Variants of a minibinder against an SMI1/KNR4 family protein

Target, an SMI1/KNR4 family protein: MAKLEEQISRTLSRGMSLPDAFSRLFVWIEENHLYVDTKNGRIGFLYPEHEIKSGWTKYGRPGGTNIEFAAEGNANLKYWFGHERTEVMERLCVFAKTGAEGSMAAFWLDPNGQQKIVHLGSGSGSTTVCVLALDAVDFLRLLAIGYDEICWGDQFSAPPNAGSEPLFSVAPNEKFQEWLRATFNVTVPSIGLDIVPHPDDMHNASSKDAFNRWVAANVA

Starting binder: GAAEVLAQVMGERDGGPGVELNGVFDALLEEFLTPEEAEELRALVEKLSPKKQSTVIRRILLQVQFLIRAESENIAEEVREILRAFIKVLRNL

All structures and binding effects described here come from computation, not from measurement.

1. Does Asp14→Ser/Phe66→Asn make the starting design a weaker binder of the target? Result: yes, it is predicted to be weaker. Binder Phe66, in helix 4, rests against target Glu49; asparagine offers that residue a hydrogen bond but has much less surface to bury. Binder position 14, in helix 1, goes from no lasting contact to grazing target Lys97. The binder shifts, and its loop residues Pro17 and Val19 let go of target Asn76 and Ser124. Losing the ring is a plausible cause, though the two edits cannot be separated. The starting design remains the baseline, the best design so far, on which each step builds.

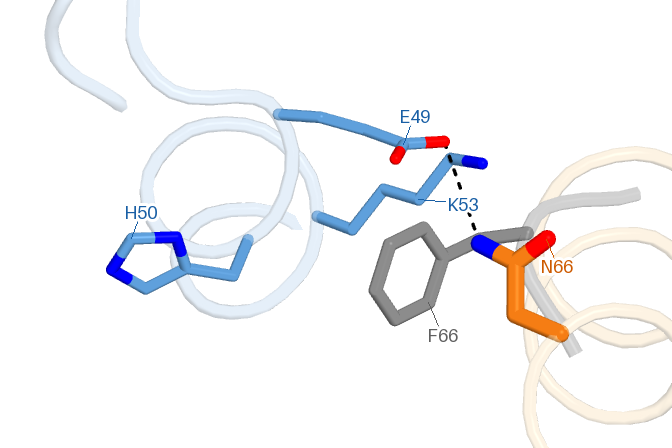
Phe66→Asn beside target Glu49, His50 and Lys53, with the old side chain gray, the new one orange and target residues blue. Throughout, dashed lines are the polar contacts of just the one model drawn; the text goes by what most predictions agree on, which may be fewer bonds.

2. Can you tell whether Gln63→Asp improves affinity for the target? Result: no, predicted affinity drops sharply. Binder Gln63, in helix 4, lies against target Lys53, so an aspartate might seem a natural salt-bridge partner. The variant cannot be placed reliably on the target, however, leaving no new contacts to explain the drop. Perhaps the shorter, charged side chain is costly to bury. The baseline keeps Gln63.

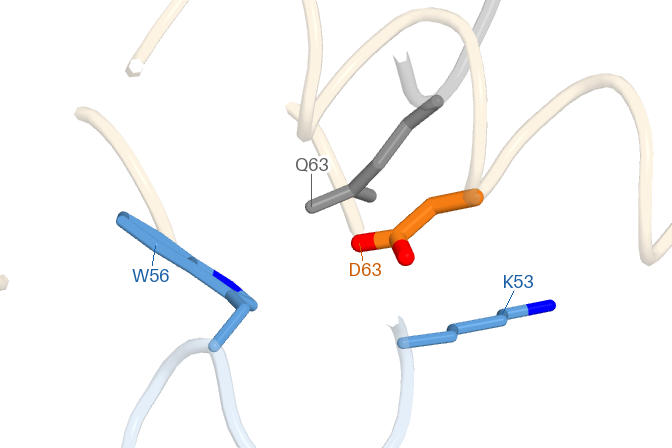
Gln63→Asp with target Lys53 and Trp56.

3. Does Gly16→Phe/Arg58→Phe favour binding or disfavour it? Result: it disfavours binding in the model. Binder Arg58, in helix 4, forms salt bridges with target Asp148 and Glu149 and leans on Trp152. Phenylalanine cannot pair with those acids and meets target Ala100 instead, in a shifted pose. In the binder's loop, Gly16 only brushes target Tyr79, and Phe16 finds no steady partner. The lost charge pairing probably matters, but either edit could contribute. Neither is kept.

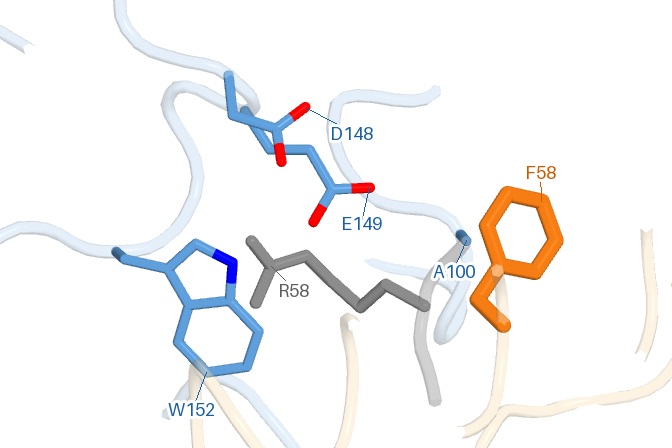
Arg58→Phe with target Ala100, Asp148, Glu149 and Trp152.

4. How would you rate Gly18→Pro as a modification to binding? Result: neutral, most likely, as predicted binding is about the same. Binder Gly18, in the loop, only skims target Glu101, Ser122 and Ser124, and proline makes no stable contact. The binder repositions, giving up loop contacts with target Asn76 and Ser124 while its Lys51 and Arg58 reach target Trp152 and Ala100, respectively. These gains and losses may cancel. The baseline is unchanged.

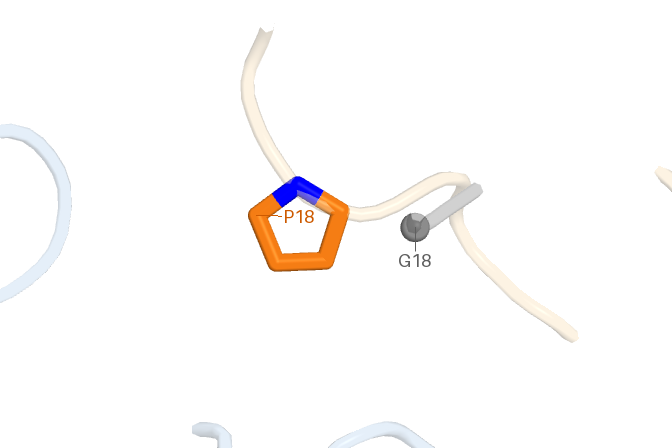
Gly18→Pro, with the old binder laid onto the new pose and no target residue near enough to draw.

5. Does Arg58→Phe/Arg59→Val weaken the binder? Result: yes, it is predicted to be far weaker. In the baseline, both helix 4 arginines pair with target Asp148. Arg58 also pairs with target Glu149, while Arg59 lies against target Trp56 and Arg61 and hydrogen-bonds to the backbone of Phe168. No dependable pose emerges for the variant, but two hydrocarbon side chains could supply none of those polar bonds, which may explain the loss. Both edits are dropped.

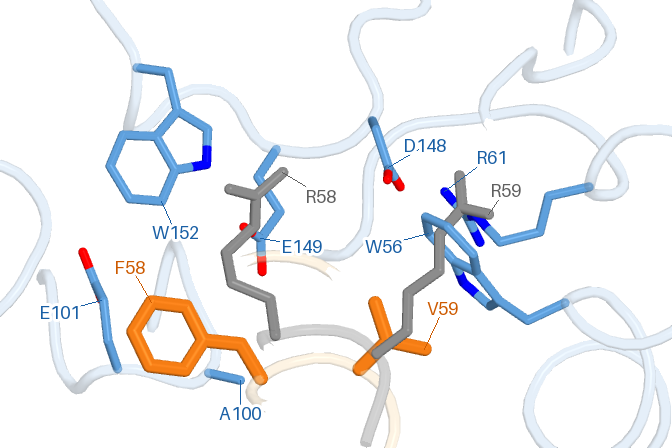
Arg58→Phe/Arg59→Val with target Trp56, Arg61, Asp148, Glu149 and Trp152.

6. Could you say whether Met10→Ser/Arg59→His improves affinity? Result: no, computed affinity drops. Binder position 10, in helix 1, has no regular contact before or after. His59 still sits against target Trp56 and Arg61, but the salt bridge to target Asp148 becomes a hydrogen bond, and the bond to the Phe168 backbone disappears. Histidine, shorter and mostly uncharged, seems only a partial substitute for arginine, although an effect of Ser10 cannot be excluded. The baseline stands.

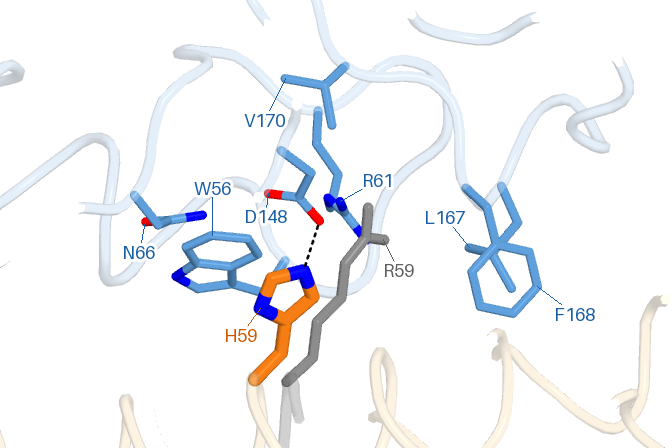
Arg59→His with target Trp56, Arg61, Asp148 and Phe168.

7. Does Gln65→Arg favour binding or disfavour it? Result: it strongly favours predicted binding. At this helix 4 position, both side chains hydrogen-bond to the backbone of target Ala100, though only glutamine also presses against it. Binder Arg58 now meets that alanine, and binder Leu62 leaves target Asn66 for Lys53 and Ala100. A positive charge may suit the surroundings of target Glu68, but these modest rearrangements do not fully explain so large a gain. Arg65 enters the baseline.

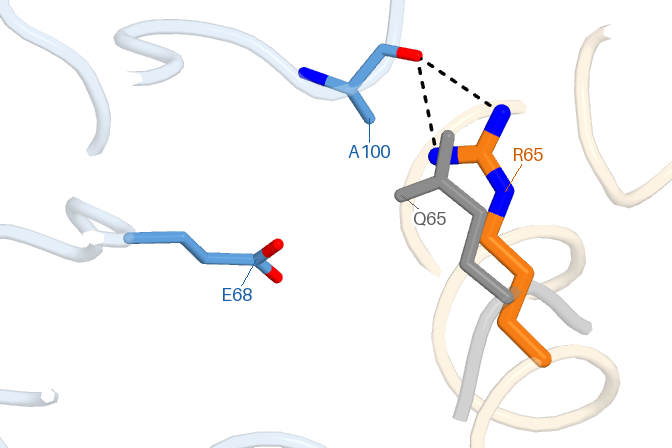
Gln65→Arg with target Glu68 and Ala100.

8. How does Gly16→Trp rate as a change to binding? Result: harmful, most likely, according to the prediction. Where binder Gly16 scarcely reaches target Tyr79, tryptophan lies against target Trp80, Ser122 and Gly123 and hydrogen-bonds to the Ser122 backbone. Helix 4 contacts also change: binder Arg65 gains a salt bridge to target Glu68, but binder Leu62 leaves target Lys53 and Ala100. As may be true of Phe16 in step 3, a bulky ring could cost the loop a shape that glycine allows. Gly16 stays.

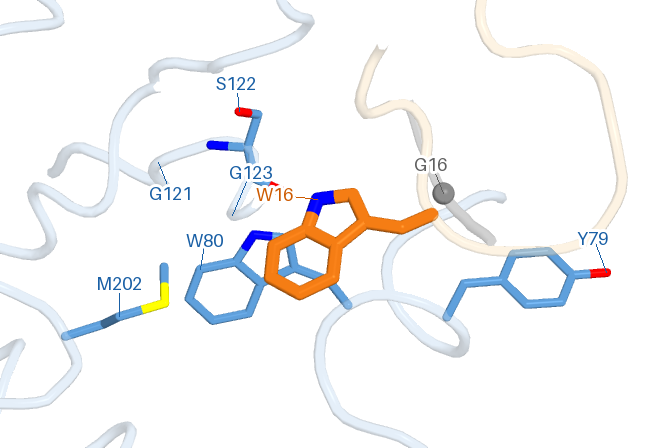
Gly16→Trp with target Tyr79, Trp80, Ser122 and Gly123.

9. Does Arg58→Phe/Leu61→Lys make this a weaker binder? Result: yes, much weaker in the model. Binder position 58 gives up its salt bridge to target Glu149, and the new ring settles by target Tyr47, Arg61 and Asn66. Nearby in helix 4, position 61 loses its faint contact with target Ala100. The pose moves, and binder Val19 detaches from target Glu101 and Ser124. Every variant containing Phe58 has fared worse, suggesting that the arginine helps position the binder, although it is never replaced alone. Neither edit is carried forward.

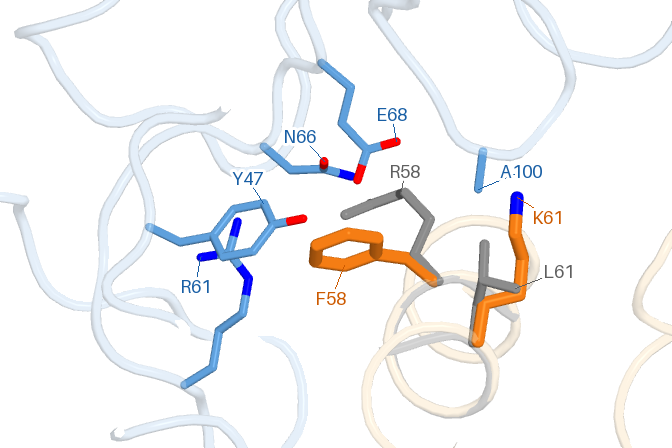
Arg58→Phe/Leu61→Lys with target Tyr47, Arg61, Asn66 and Ala100, the old binder laid onto the new pose.

10. Would you expect Arg69→Tyr to improve affinity? Result: yes, predicted affinity improves. Binder Arg69, in helix 4, forms a salt bridge with target Glu49 but sits near the like charge of target Lys53. Tyrosine nestles against target Thr38, Ile43, Phe45 and Glu68 and hydrogen-bonds to that glutamate, which also gains a salt bridge from binder Arg65. A neutral ring with a polar tip appears to suit this partly hydrophobic patch. Tyr69 joins Arg65 in the baseline.

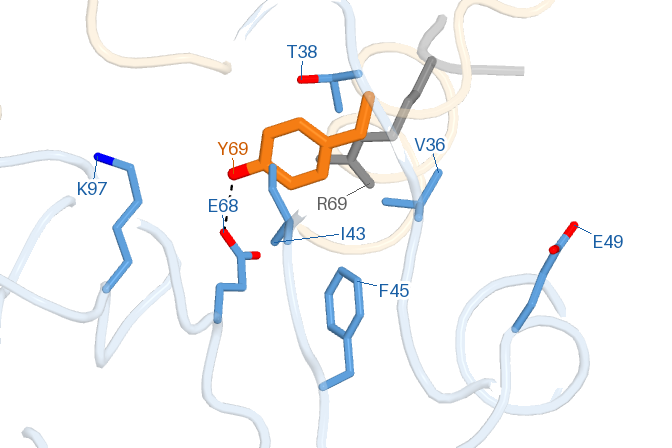
Arg69→Tyr with target Thr38, Ile43, Phe45, Glu49 and Glu68.

11. Is binding favoured or disfavoured by Glu20→Val/Phe86→Ile? Result: disfavoured, by the prediction. Binder loop position 20 grazes target Ser124 with either side chain, and position 86, in helix 5, stays against target Trp56. Elsewhere, binder Phe66 loses target Val36 while binder Leu67 gains target Lys53. The contacts offer little explanation; the smaller side chain at 86 or the missing acid at 20 could be responsible. The baseline keeps Glu20 and Phe86.

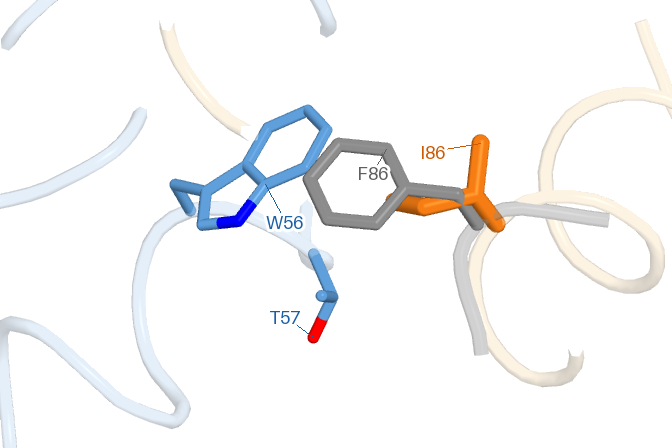
Phe86→Ile with target Trp56 and Thr57.

12. What rating would you give Arg13→Tyr/Val19→Tyr? Result: most likely harmful to modelled binding. Binder position 13, in helix 1, holds no steady contact in either form. In the loop, Val19 rests on target Glu101, and their backbones share a hydrogen bond. Tyr19 loses both interactions, bonds to the backbone of target Ala100 and retains the link to target Ser124. Binder Pro17 gains target Tyr79 and Trp80, so the contacts give no clear cause. Both edits are set aside.

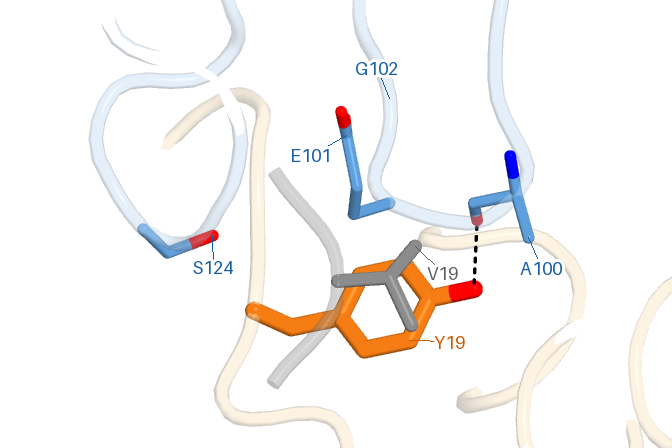
Val19→Tyr with target Ala100, Glu101, Gly102 and Ser124.

13. Does Glu20→Tyr weaken binding to the target? Result: yes, computed binding is far weaker. Binder position 20 merely trades a glancing contact with target Ser124 for equally light ones with Glu68 and Lys97. The losses lie elsewhere: binder Val19 parts from target Glu101, and binder Arg58 loses its salt bridge to target Asp148. Taken with step 11, this suggests that Glu20 supports the interface indirectly, perhaps through the shape of the loop. It stays in the baseline.

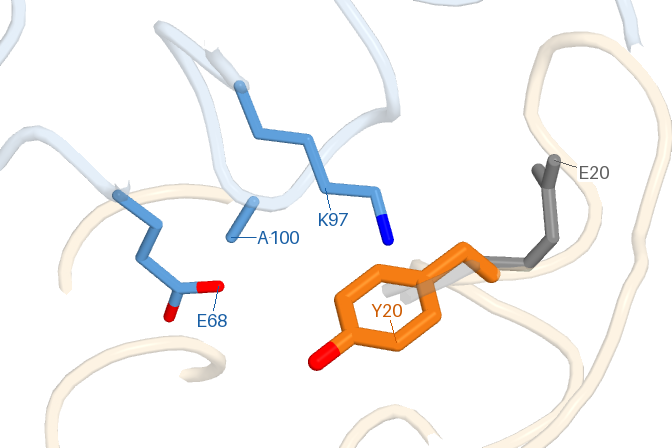
Glu20→Tyr with target Glu68, Lys97 and Ala100, the old binder laid onto the new pose.

14. Can you tell whether Arg59→Ala improves affinity? Result: no, predicted affinity falls steeply. In the baseline, binder Arg59 pairs with target Asp148, lies along target Trp56, Arg61 and Phe168, and hydrogen-bonds to the target backbone at Leu167, Phe168 and Ser169. Alanine retains only the Trp56 contact, and the binder slides into a different pose. This lone edit supports what steps 5 and 6 suggest: arginine's reach, charge and hydrogen bonding seem to anchor helix 4, despite the nearby positive charge of target Arg61. Arg59 is retained.

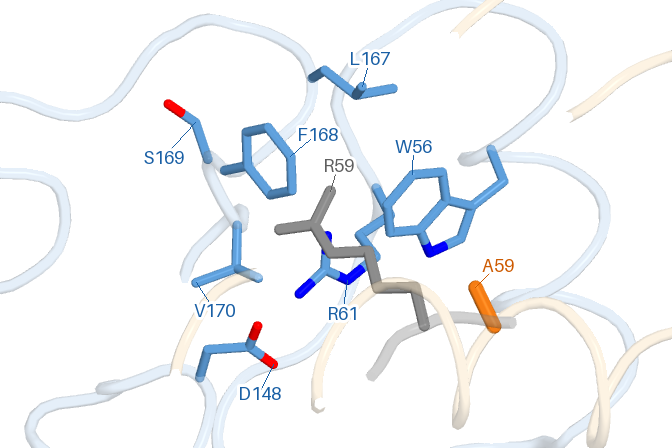
Arg59→Ala with target Trp56, Arg61, Asp148, Leu167, Phe168 and Ser169.

15. Does Gln63→Val favour binding or disfavour it? Result: neither, it seems, as the prediction is about level. Binder Val63 rests on target Lys53 just as glutamine does. Small gains, including binder Leu67 against the same lysine, accompany the separation of binder Val89 from target Leu167. Set beside step 2, this suggests that the position tolerates another neutral side chain far better than aspartate. The baseline keeps Gln63.

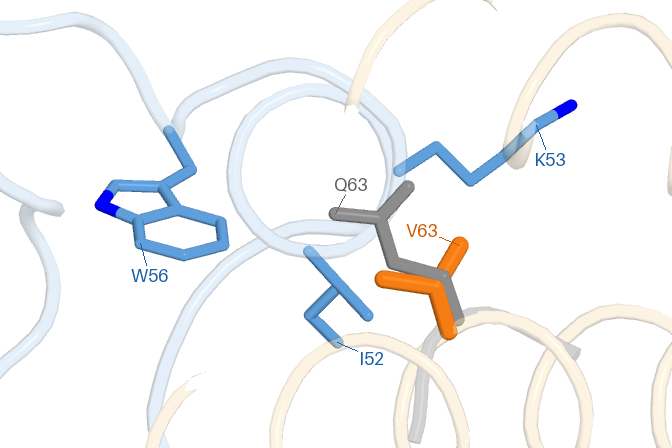
Gln63→Val with target Ile52, Lys53 and Trp56.

16. How would you rate Leu21→His/Phe66→Arg? Result: very harmful to predicted binding, most likely. Binder Phe66 spans target Val36, Phe45, Glu49, Ile52 and Lys53; arginine gains a salt bridge to Glu49 but otherwise touches only Phe45. In helix 2, binder position 21 moves from target Glu101 to Gly123 and Ser124 as the pose shifts. As in step 1, a polar bond to Glu49 seems a poor exchange for the ring, though His21 may share the blame. Neither edit is adopted.

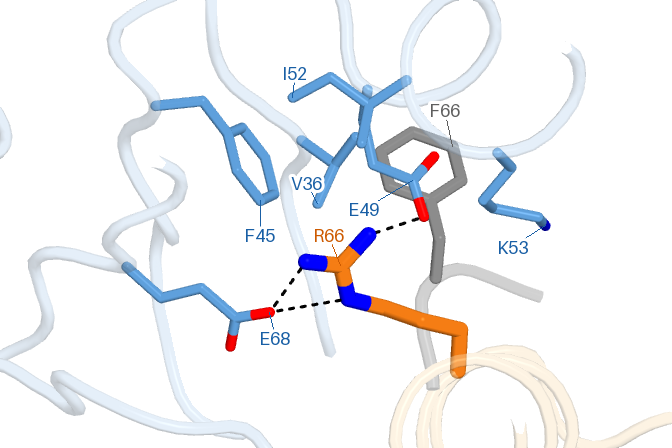
Phe66→Arg with target Val36, Phe45, Glu49, Ile52 and Lys53.

17. Does Glu12→Leu/Lys52→Asn make this a weaker binder? Result: no, it is predicted to be a stronger one. Binder Glu12, in helix 1, has no lasting contact, whereas leucine lies against target Glu101. In helix 4, Asn52 gives up the lysine's salt bridge to target Glu165 but stays against Phe168. Binder Arg13 now pairs with target Glu68 and Glu72, and its backbone hydrogen-bonds to target Lys97, while binder Pro17 and Val19 release target Asn76 and Glu101. Removing an acid near an acidic surface may let helix 1 engage, but neither edit can be credited alone. Both enter the baseline.

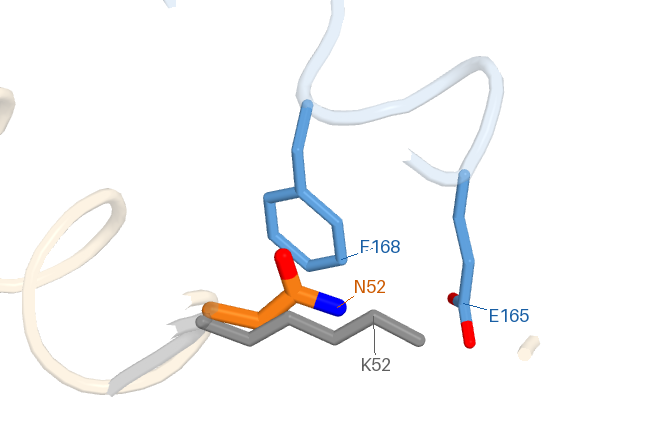
Lys52→Asn with target Glu165 and Phe168.

The highest-ranked variant carries Glu12→Leu/Lys52→Asn/Gln65→Arg/Arg69→Tyr and is predicted to bind far better than the start, with a confidently modelled interface.

Its sequence: GAAEVLAQVMGLRDGGPGVELNGVFDALLEEFLTPEEAEELRALVEKLSPKNQSTVIRRILLQVRFLIYAESENIAEEVREILRAFIKVLRNL

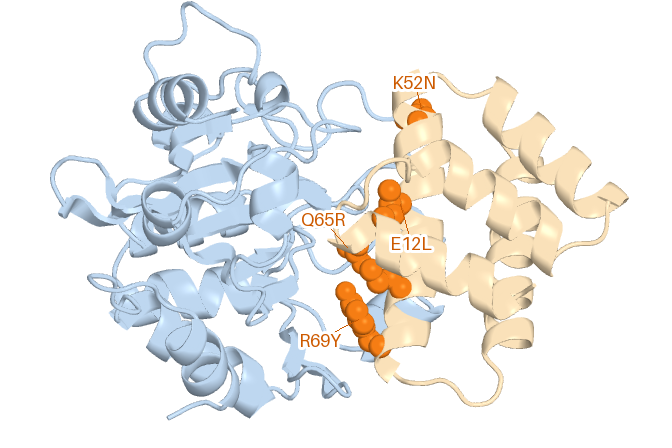
The whole final complex, with the target pale blue, the binder pale orange and side chains that differ from the start as orange spheres.

The predictions favour a binder whose helix 4 brings arginines to the target's acids and aromatic rings to its more hydrophobic surface. Binder Arg58 pairs with target Asp148 and Glu149, Arg59 grips the target backbone from Leu167 to Ser169, and Arg65 pairs with target Glu68. Binder Phe66 and Tyr69 cover the patch around target Ile43, Phe45 and Ile52. Single edits support the choices at 59, 65 and 69, while those at 58 and 66 rest on paired edits.

Around this core, binder Leu48, Thr55, Val56, Val89 and Leu93 supply largely nonpolar surface for target Leu167 and Phe168. Binder Leu12 and Asn52 are favoured as a pair, with Arg13 then reaching target Glu68 and Glu72, and binder position 63 accepts neutral glutamine or valine. The predictions argue against aspartate at 63, replacing the arginines at 58 and 59, polar substitutes for Phe66, and bulky aromatics at loop positions 16, 20 and possibly 19, even where these add contacts.